The surface our binder covers combines several kinds of chemistry. A helix presents acidic and basic side chains, neighboring strands carry aromatic and aliphatic ones, and a loop rich in serine and lysine runs along the edge. It belongs to a DUF4174 domain-containing protein from Winogradskyella, and our sequence may be just one domain of that protein.

Here is the target: MKYVVLTLLFSSCLFAQDTNAHLWKERVIIISGNEAARDTIDAQFHRFESQLKELRDRKLVIYRCINKFCVYYDSKSKPKMFNREETSENFSISLFGLDGGKKFSSTEVIESNVIFNLVDSMPMRRQELRNKQN

And here is the starting binder, a nanobody of 122 residues: QVQLVESGGGLVQPGGSLRLSCAASGFIFSISMMGWYRQAPGKQRELVARFLNDNLTEYADSVKGRFTISGDNAKNTVYLQMNSLKPEDTAVYYCNALGTDEYNPVGLYDYWGQGTQVTVSS

A model of the two together, with the target as the first chain:
Amino acid sequence: MKYVVLTLLFSSCLFAQDTNAHLWKERVIIISGNEAARDTIDAQFHRFESQLKELRDRKLVIYRCINKFCVYYDSKSKPKMFNREETSENFSISLFGLDGGKKFSSTEVIESNVIFNLVDSMPMRRQELRNKQN
Amino acid sequence: QVQLVESGGGLVQPGGSLRLSCAASGFIFSISMMGWYRQAPGKQRELVARFLNDNLTEYADSVKGRFTISGDNAKNTVYLQMNSLKPEDTAVYYCNALGTDEYNPVGLYDYWGQGTQVTVSS
């Protein structure tokens, strides 16, 4: 059995602090908590990670934050890591619409379809489907 | 196939020092972050120190000023220098790495070592 020599690189942290960058471009899921919530955060994240096509189709991006440490996931490119100023004490998941308004929140893990069905009920989602070019 | 190997644990007297190492091997991935967690009997696992490239480090309040994390990108290794050790530092110390796959860039992978025991006792 041949051993493959692997090259491992530490990536730089990218600072993506423009909270307005998603307005009218993407819908935003924020999954957050403290270190005690890490397993719960990971369970929630993996439910979305397994459904990449559904995320892309609805223009959904995800922030996964454990206290100040965050990973940005757009389901299209390499995840990006950064620190934020906020900390969290309990598990939380929130959805922000294209207008930047909070549309949903929960302190318990949810099925991905809760988010997808909510997005599918929105007027801007219906317009996206009528345009057929996404 | 992917392994994180910790070393450097052991028994030490209060006030002593230990240096932990964690080497990553068997990866095809980019490693974006490495760090150390610890778990004492009957307690939840807690962050000790986290290291990213470009000067991003994080320490638990209980270890600030006593512990120093550093990394060697050429060796895919992270180190934890533990000085002024106290009995409450007794725990199993786990290496953690967060990586991405160059061939599947949408993948995000969280890896853990098997742990190394640190015991601070007179």

We number each chain sequentially, without an antibody numbering scheme, and call the nanobody's three binding loops CDR1, CDR2 and CDR3. Every structure and outcome you will see is a computed prediction, with no binding measurement behind it. Each mutant carries one substitution in the binder and is compared with the working design, the best sequence up to that point.

## Mutant 1: P105→V

We begin in CDR3, where the binder's P105 rests against the target's K78. As long as P105→V is included, the binder is predicted to underperform the working design. The mutant cannot be placed reliably on the target, so valine's contacts are unknown. Proline restricts the backbone, and that restraint may help shape the loop. We keep it.

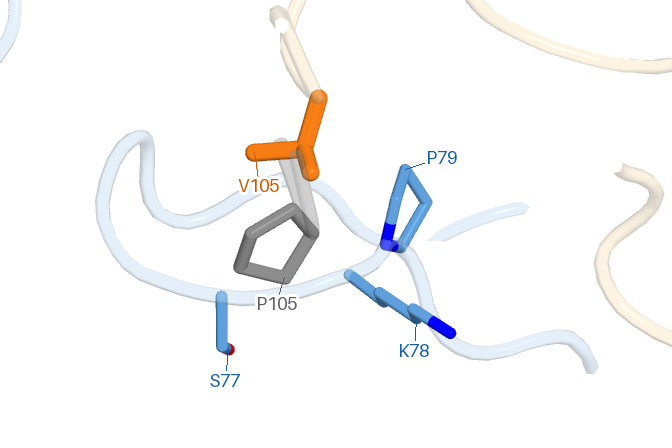
P105→V beside target S77, K78 and P79, with the old side chain in gray, the new one in orange and target residues in blue. Dashes in these pictures mark polar contacts in a single prediction; some don't hold up in repeat predictions, and the text doesn't count them.

## Mutant 2: I28→V

In CDR1, I28 only grazes the target's L6, and valine shortens it by one carbon. The predicted grip of the I28→V mutant neither tightens nor loosens appreciably. Its position on the target is uncertain, but so marginal a contact probably has little to lose. The working design stands.

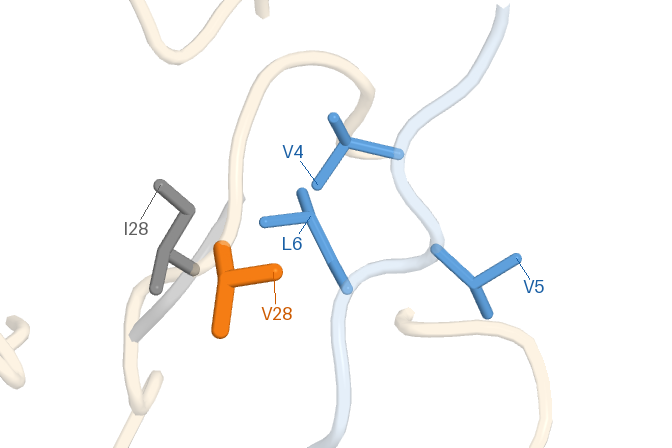
I28→V with target V4, V5 and L6.

## Mutant 3: N53→K

N53 in CDR2 brushes the target's F10 through C13, and lysine brings length and a positive charge. Our model suggests that N53→K has little effect on recognition of the target. We get no dependable structure, though that stretch of the target offers no acidic side chain for lysine to pair with. Asparagine stays.

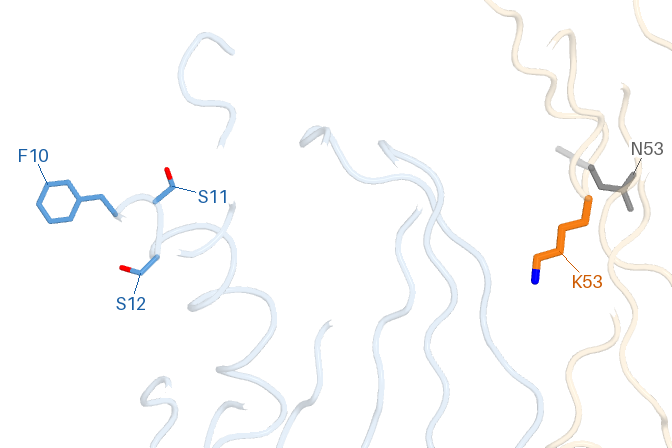
N53→K near target F10, S11 and S12.

## Mutant 4: N96→I

At the base of CDR3, N96 makes glancing contact with the target's R38. Our calculations indicate that N96→I disfavors complex formation. The mutant's placement is unresolved, and so light a contact hardly explains the loss. A branched, nonpolar side chain may suit the arginine poorly, or may disturb the foot of the loop. We retain N96.

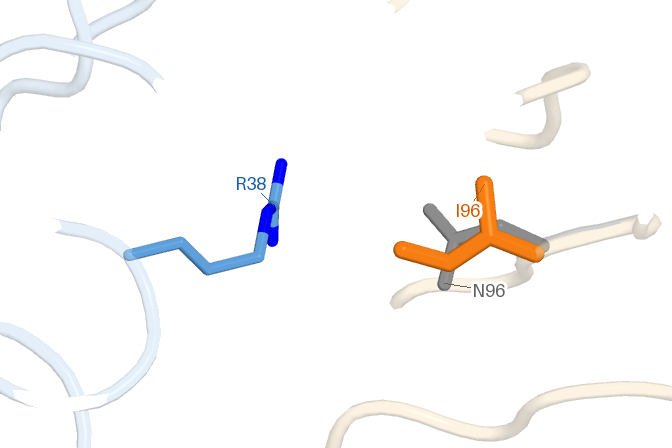
N96→I next to target R38.

## Mutant 5: D54→E

D54 in CDR2 has no lasting contact with the target, and glutamate extends the same charge a little farther. Introducing D54→E is expected to keep affinity about where it is. The binder shifts on the target, yet glutamate finds no steady partner either, which may be why little changes. We do not carry it forward.

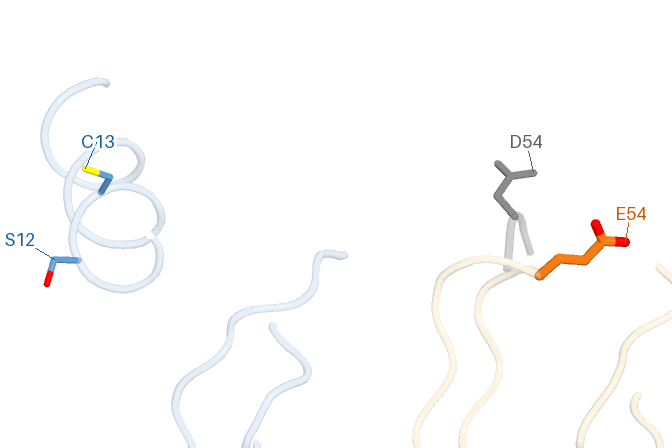
D54→E with target S12 and C13.

## Mutant 6: F29→Y

Back in CDR1, F29 just reaches the target's T7, and tyrosine adds a hydroxyl to its ring. With F29→Y included, we predict that the binder falls behind the working design. There is no trustworthy model of the complex, and the old contact explains little. This phenylalanine often tucks into an antibody domain to support CDR1, where a hydroxyl could be awkward. F29 remains.

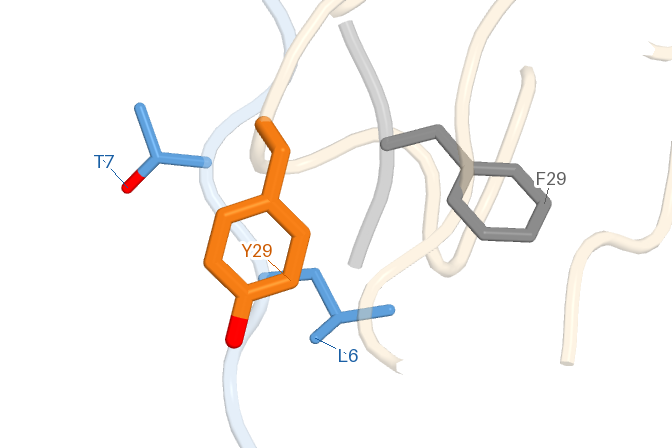
F29→Y, laid onto the earlier design's pose, near target L6 and T7.

## Mutant 7: L108→G

L108 in CDR3 nestles among the target's F45, V71 and P79, while its backbone hydrogen-bonds to the target's E49. The modelled grip of the L108→G mutant loosens. We cannot say how it sits, but glycine leaves no side chain to fill that hydrophobic patch. Its flexibility may also make the backbone hydrogen bond harder to hold. We keep leucine.

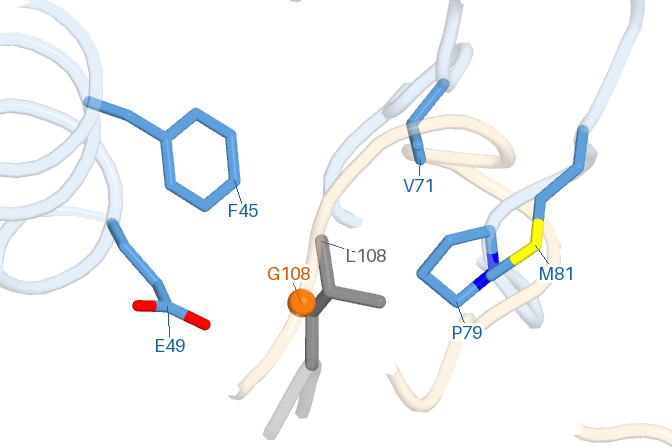
L108→G, laid onto the earlier design's pose, with target F45, E49, V71, P79 and M81.

## Mutant 8: L52→H

The binder's L52, in CDR2, lies against the target's F69 and M81, and histidine offers a more polar ring in its place. Our model suggests that L52→H leaves recognition much the same. The new contacts are uncertain. Perhaps the ring can cover these side chains about as well as leucine does. With no gain, L52 stays.

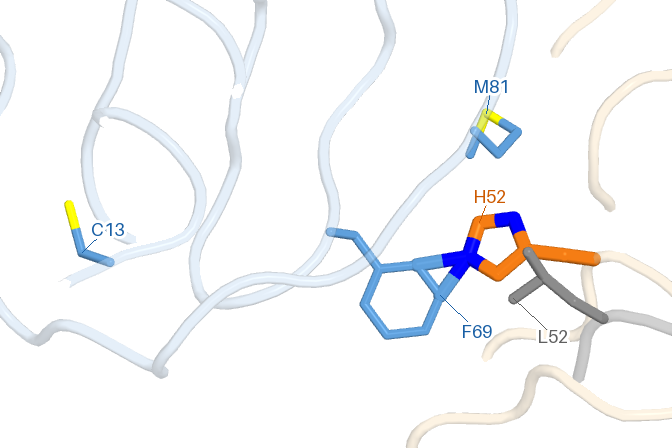
L52→H with target C13, F69 and M81.

## Mutant 9: L98→I

L98 in CDR3 meets the same target pair, F69 and M81. Isoleucine has the same atoms but branches closer to the backbone. By our calculations, L98→I works against complex formation. No reliable arrangement emerges, but since size and hydrophobicity hardly change, shape is the likely cause. We hold on to leucine.

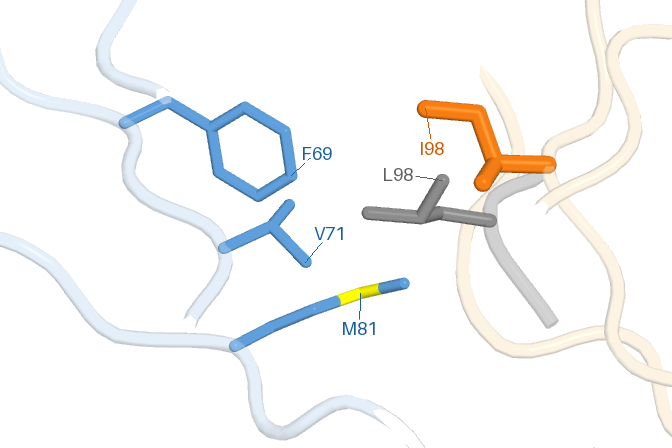
L98→I with target F69, V71 and M81.

## Mutant 10: L56→F

L56 in CDR2 skims the target's N83. Introducing the larger, aromatic side chain of L56→F leaves predicted affinity roughly unchanged. The binder shifts, and phenylalanine makes fuller contact with N83. Covering a polar side chain with a nonpolar ring may simply earn little. The working design is unchanged.

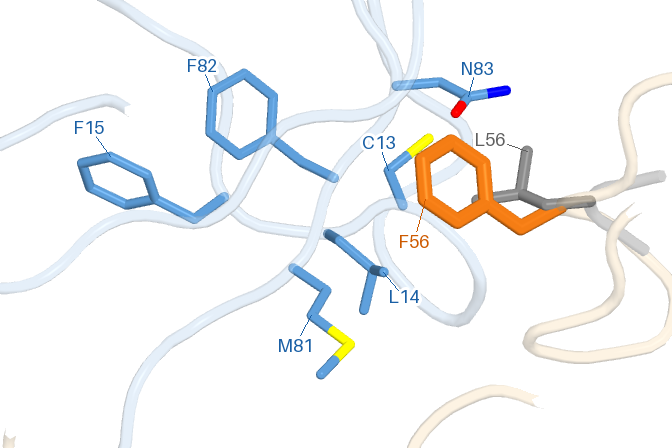
L56→F with target C13, L14, F15, M81, F82 and N83.

## Mutant 11: R50→N

R50 in CDR2 forms a salt bridge with the target's E35 and leans on its F69, while sitting near the like charge of its R38. As long as R50→N is present, the binder is expected to trail the working design. Its placement is in doubt, but asparagine is short and neutral. Losing the salt bridge and the reach toward F69 probably outweighs any relief from repulsion. We reject the substitution.

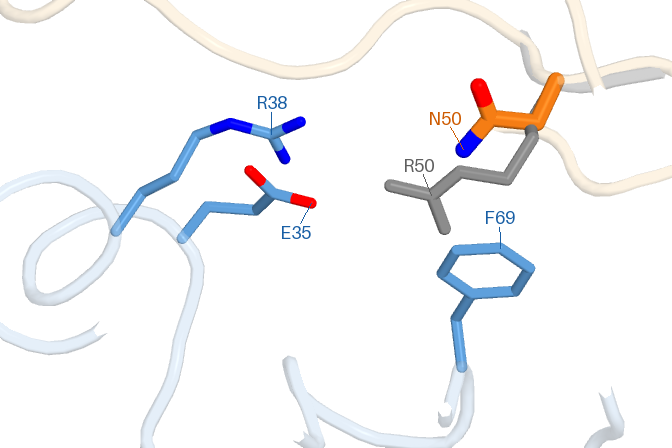
R50→N, laid onto the earlier design's pose, with target E35, R38 and F69.

## Mutant 12: S32→A

S32 in CDR1 sits against the target's M81, and alanine removes its hydroxyl. The computed grip of the S32→A mutant stays about level. We lack a firm structure, but the result suggests that the hydroxyl contributes little, and that one small side chain does about as much as another. We stay with serine.

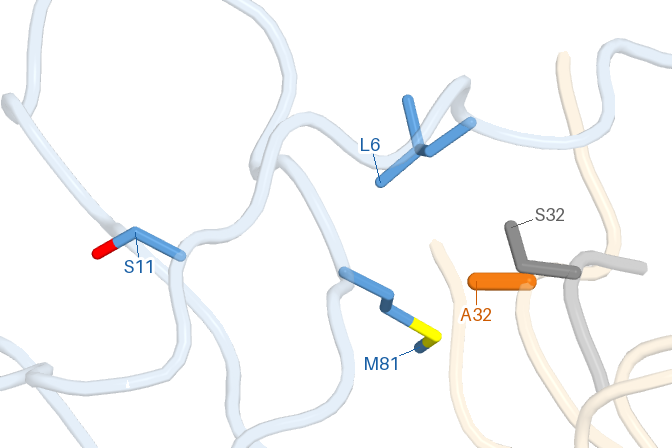
S32→A with target L6, S11 and M81.

## Mutant 13: G26→V

G26, at the start of CDR1, lightly touches the target's Y3 and L6. In our model, G26→V makes little difference to recognition. Where this mutant settles is unclear. The position seems peripheral enough that a small hydrophobic side chain neither helps nor harms, and we leave it as glycine.

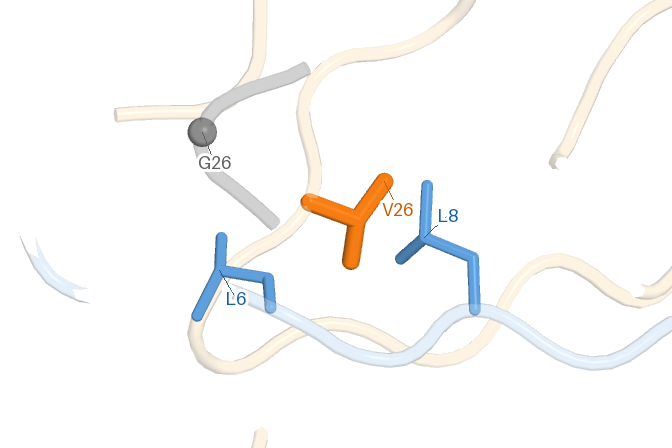
G26→V, laid onto the earlier design's pose, near target L6 and L8.

## Mutant 14: S32→L

We return to S32 and its contact with the target's M81, this time with a larger, nonpolar side chain. Our calculations indicate that S32→L favors complex formation. Leucine reaches the target's P79 as well as M81, and the binder shifts. Its F29 and S30 now lie against the target's K78, while its L98 gives up M81.

Since alanine changes little, the benefit probably comes from leucine's longer hydrophobic reach and the repositioning that accompanies it. This mutant becomes the working design.

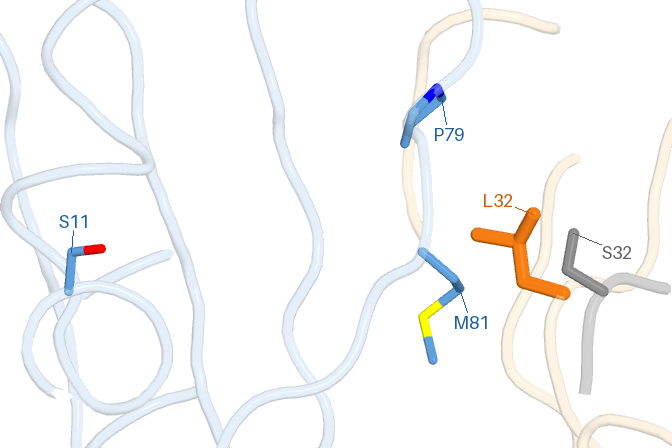
S32→L with target S11, P79 and M81.

## Mutant 15: R50→K

With L32 in place, we revisit R50, which pairs with the target's E35, contacts its F69 and lies close to its R38. Introducing R50→K raises predicted affinity by a large margin. Lysine preserves all of those relationships, including the nearby like charge. Elsewhere, the binder's Y37 gains contact with the target's E35, and the binder's E58 leaves F69 and approaches E35, another like charge.

These contacts alone do not explain so large a gain. Taken with the asparagine result, it suggests that the position needs length and positive charge, and that lysine's slimmer tip fits better than arginine's broad one. We carry K50 forward with L32.

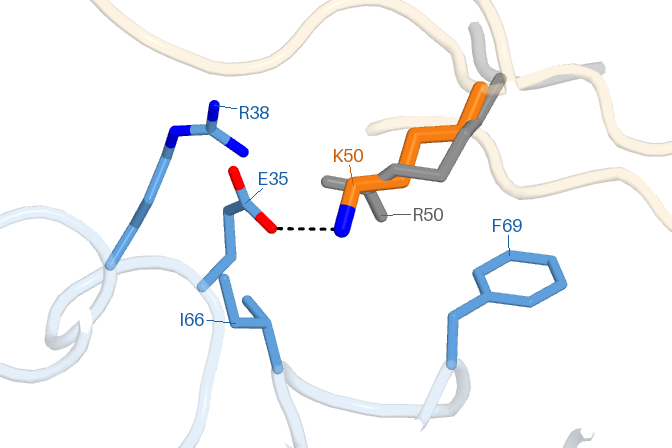
R50→K with target E35, R38, I66 and F69.

## Mutant 16: M33→F

In the working design, M33 of CDR1 contacts the target's F69 and M81. With M33→F included, the binder is predicted to do worse. Phenylalanine touches the same partners and the binder's L32 gains the target's V71, but the binder's L52 loses F69. A rigid ring may crowd its neighbors where flexible methionine adapts to them. We keep M33.

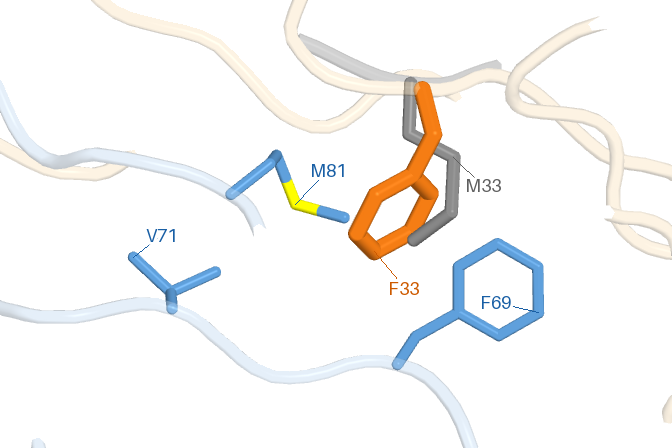
M33→F with target F69, V71 and M81.

## The design and its target

The best design overall combines S32→L and R50→K. It is predicted to bind far better than the starting nanobody, and confidence in its modelled interface is moderate.

Its sequence is: QVQLVESGGGLVQPGGSLRLSCAASGFIFSILMMGWYRQAPGKQRELVAKFLNDNLTEYADSVKGRFTISGDNAKNTVYLQMNSLKPEDTAVYYCNALGTDEYNPVGLYDYWGQGTQVTVSS

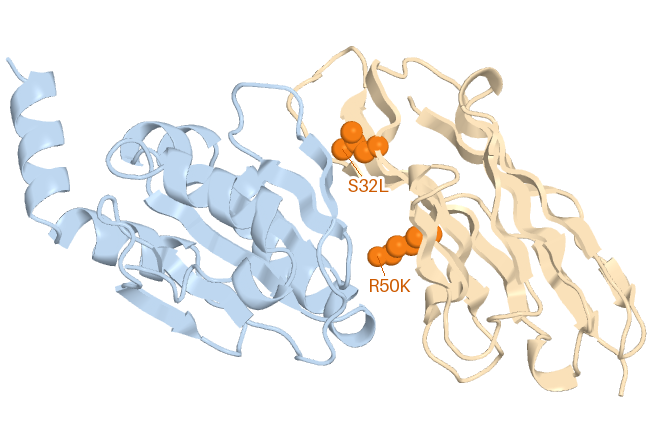
The whole final complex, with the target in pale blue, the binder in pale orange and the side chains that differ from the start as orange spheres.

So what does this target want? Over its hydrophobic surface, the predictions favor well-fitted aliphatic side chains. The binder's L108 covers the target's F45, V71 and P79, and its L32 also reaches P79. Its flexible M33 shares the target's F69 and M81 with position 52, where histidine does about as well as leucine.

At the charged helix, the predictions favor a long, slender, positive side chain at binder position 50, with lysine pairing with the target's E35. The binder's Y37 hydrogen-bonds to the target's E35 and R38, its W112 rests on R38, and its D110 forms salt bridges with the target's R38 and R64. Those binder positions are untested, so their importance is inferred from the structure alone.

The predictions argue against stripping the side chain from binder position 108, putting a short neutral residue at 50, or placing a rigid ring at 33. They also favor leaving the binder's F29, N96, L98 and P105 as they are, possibly because these help shape its loops. The substitutions tried at the fringe, at binder positions 26, 28, 53, 54 and 56, offer little predicted benefit.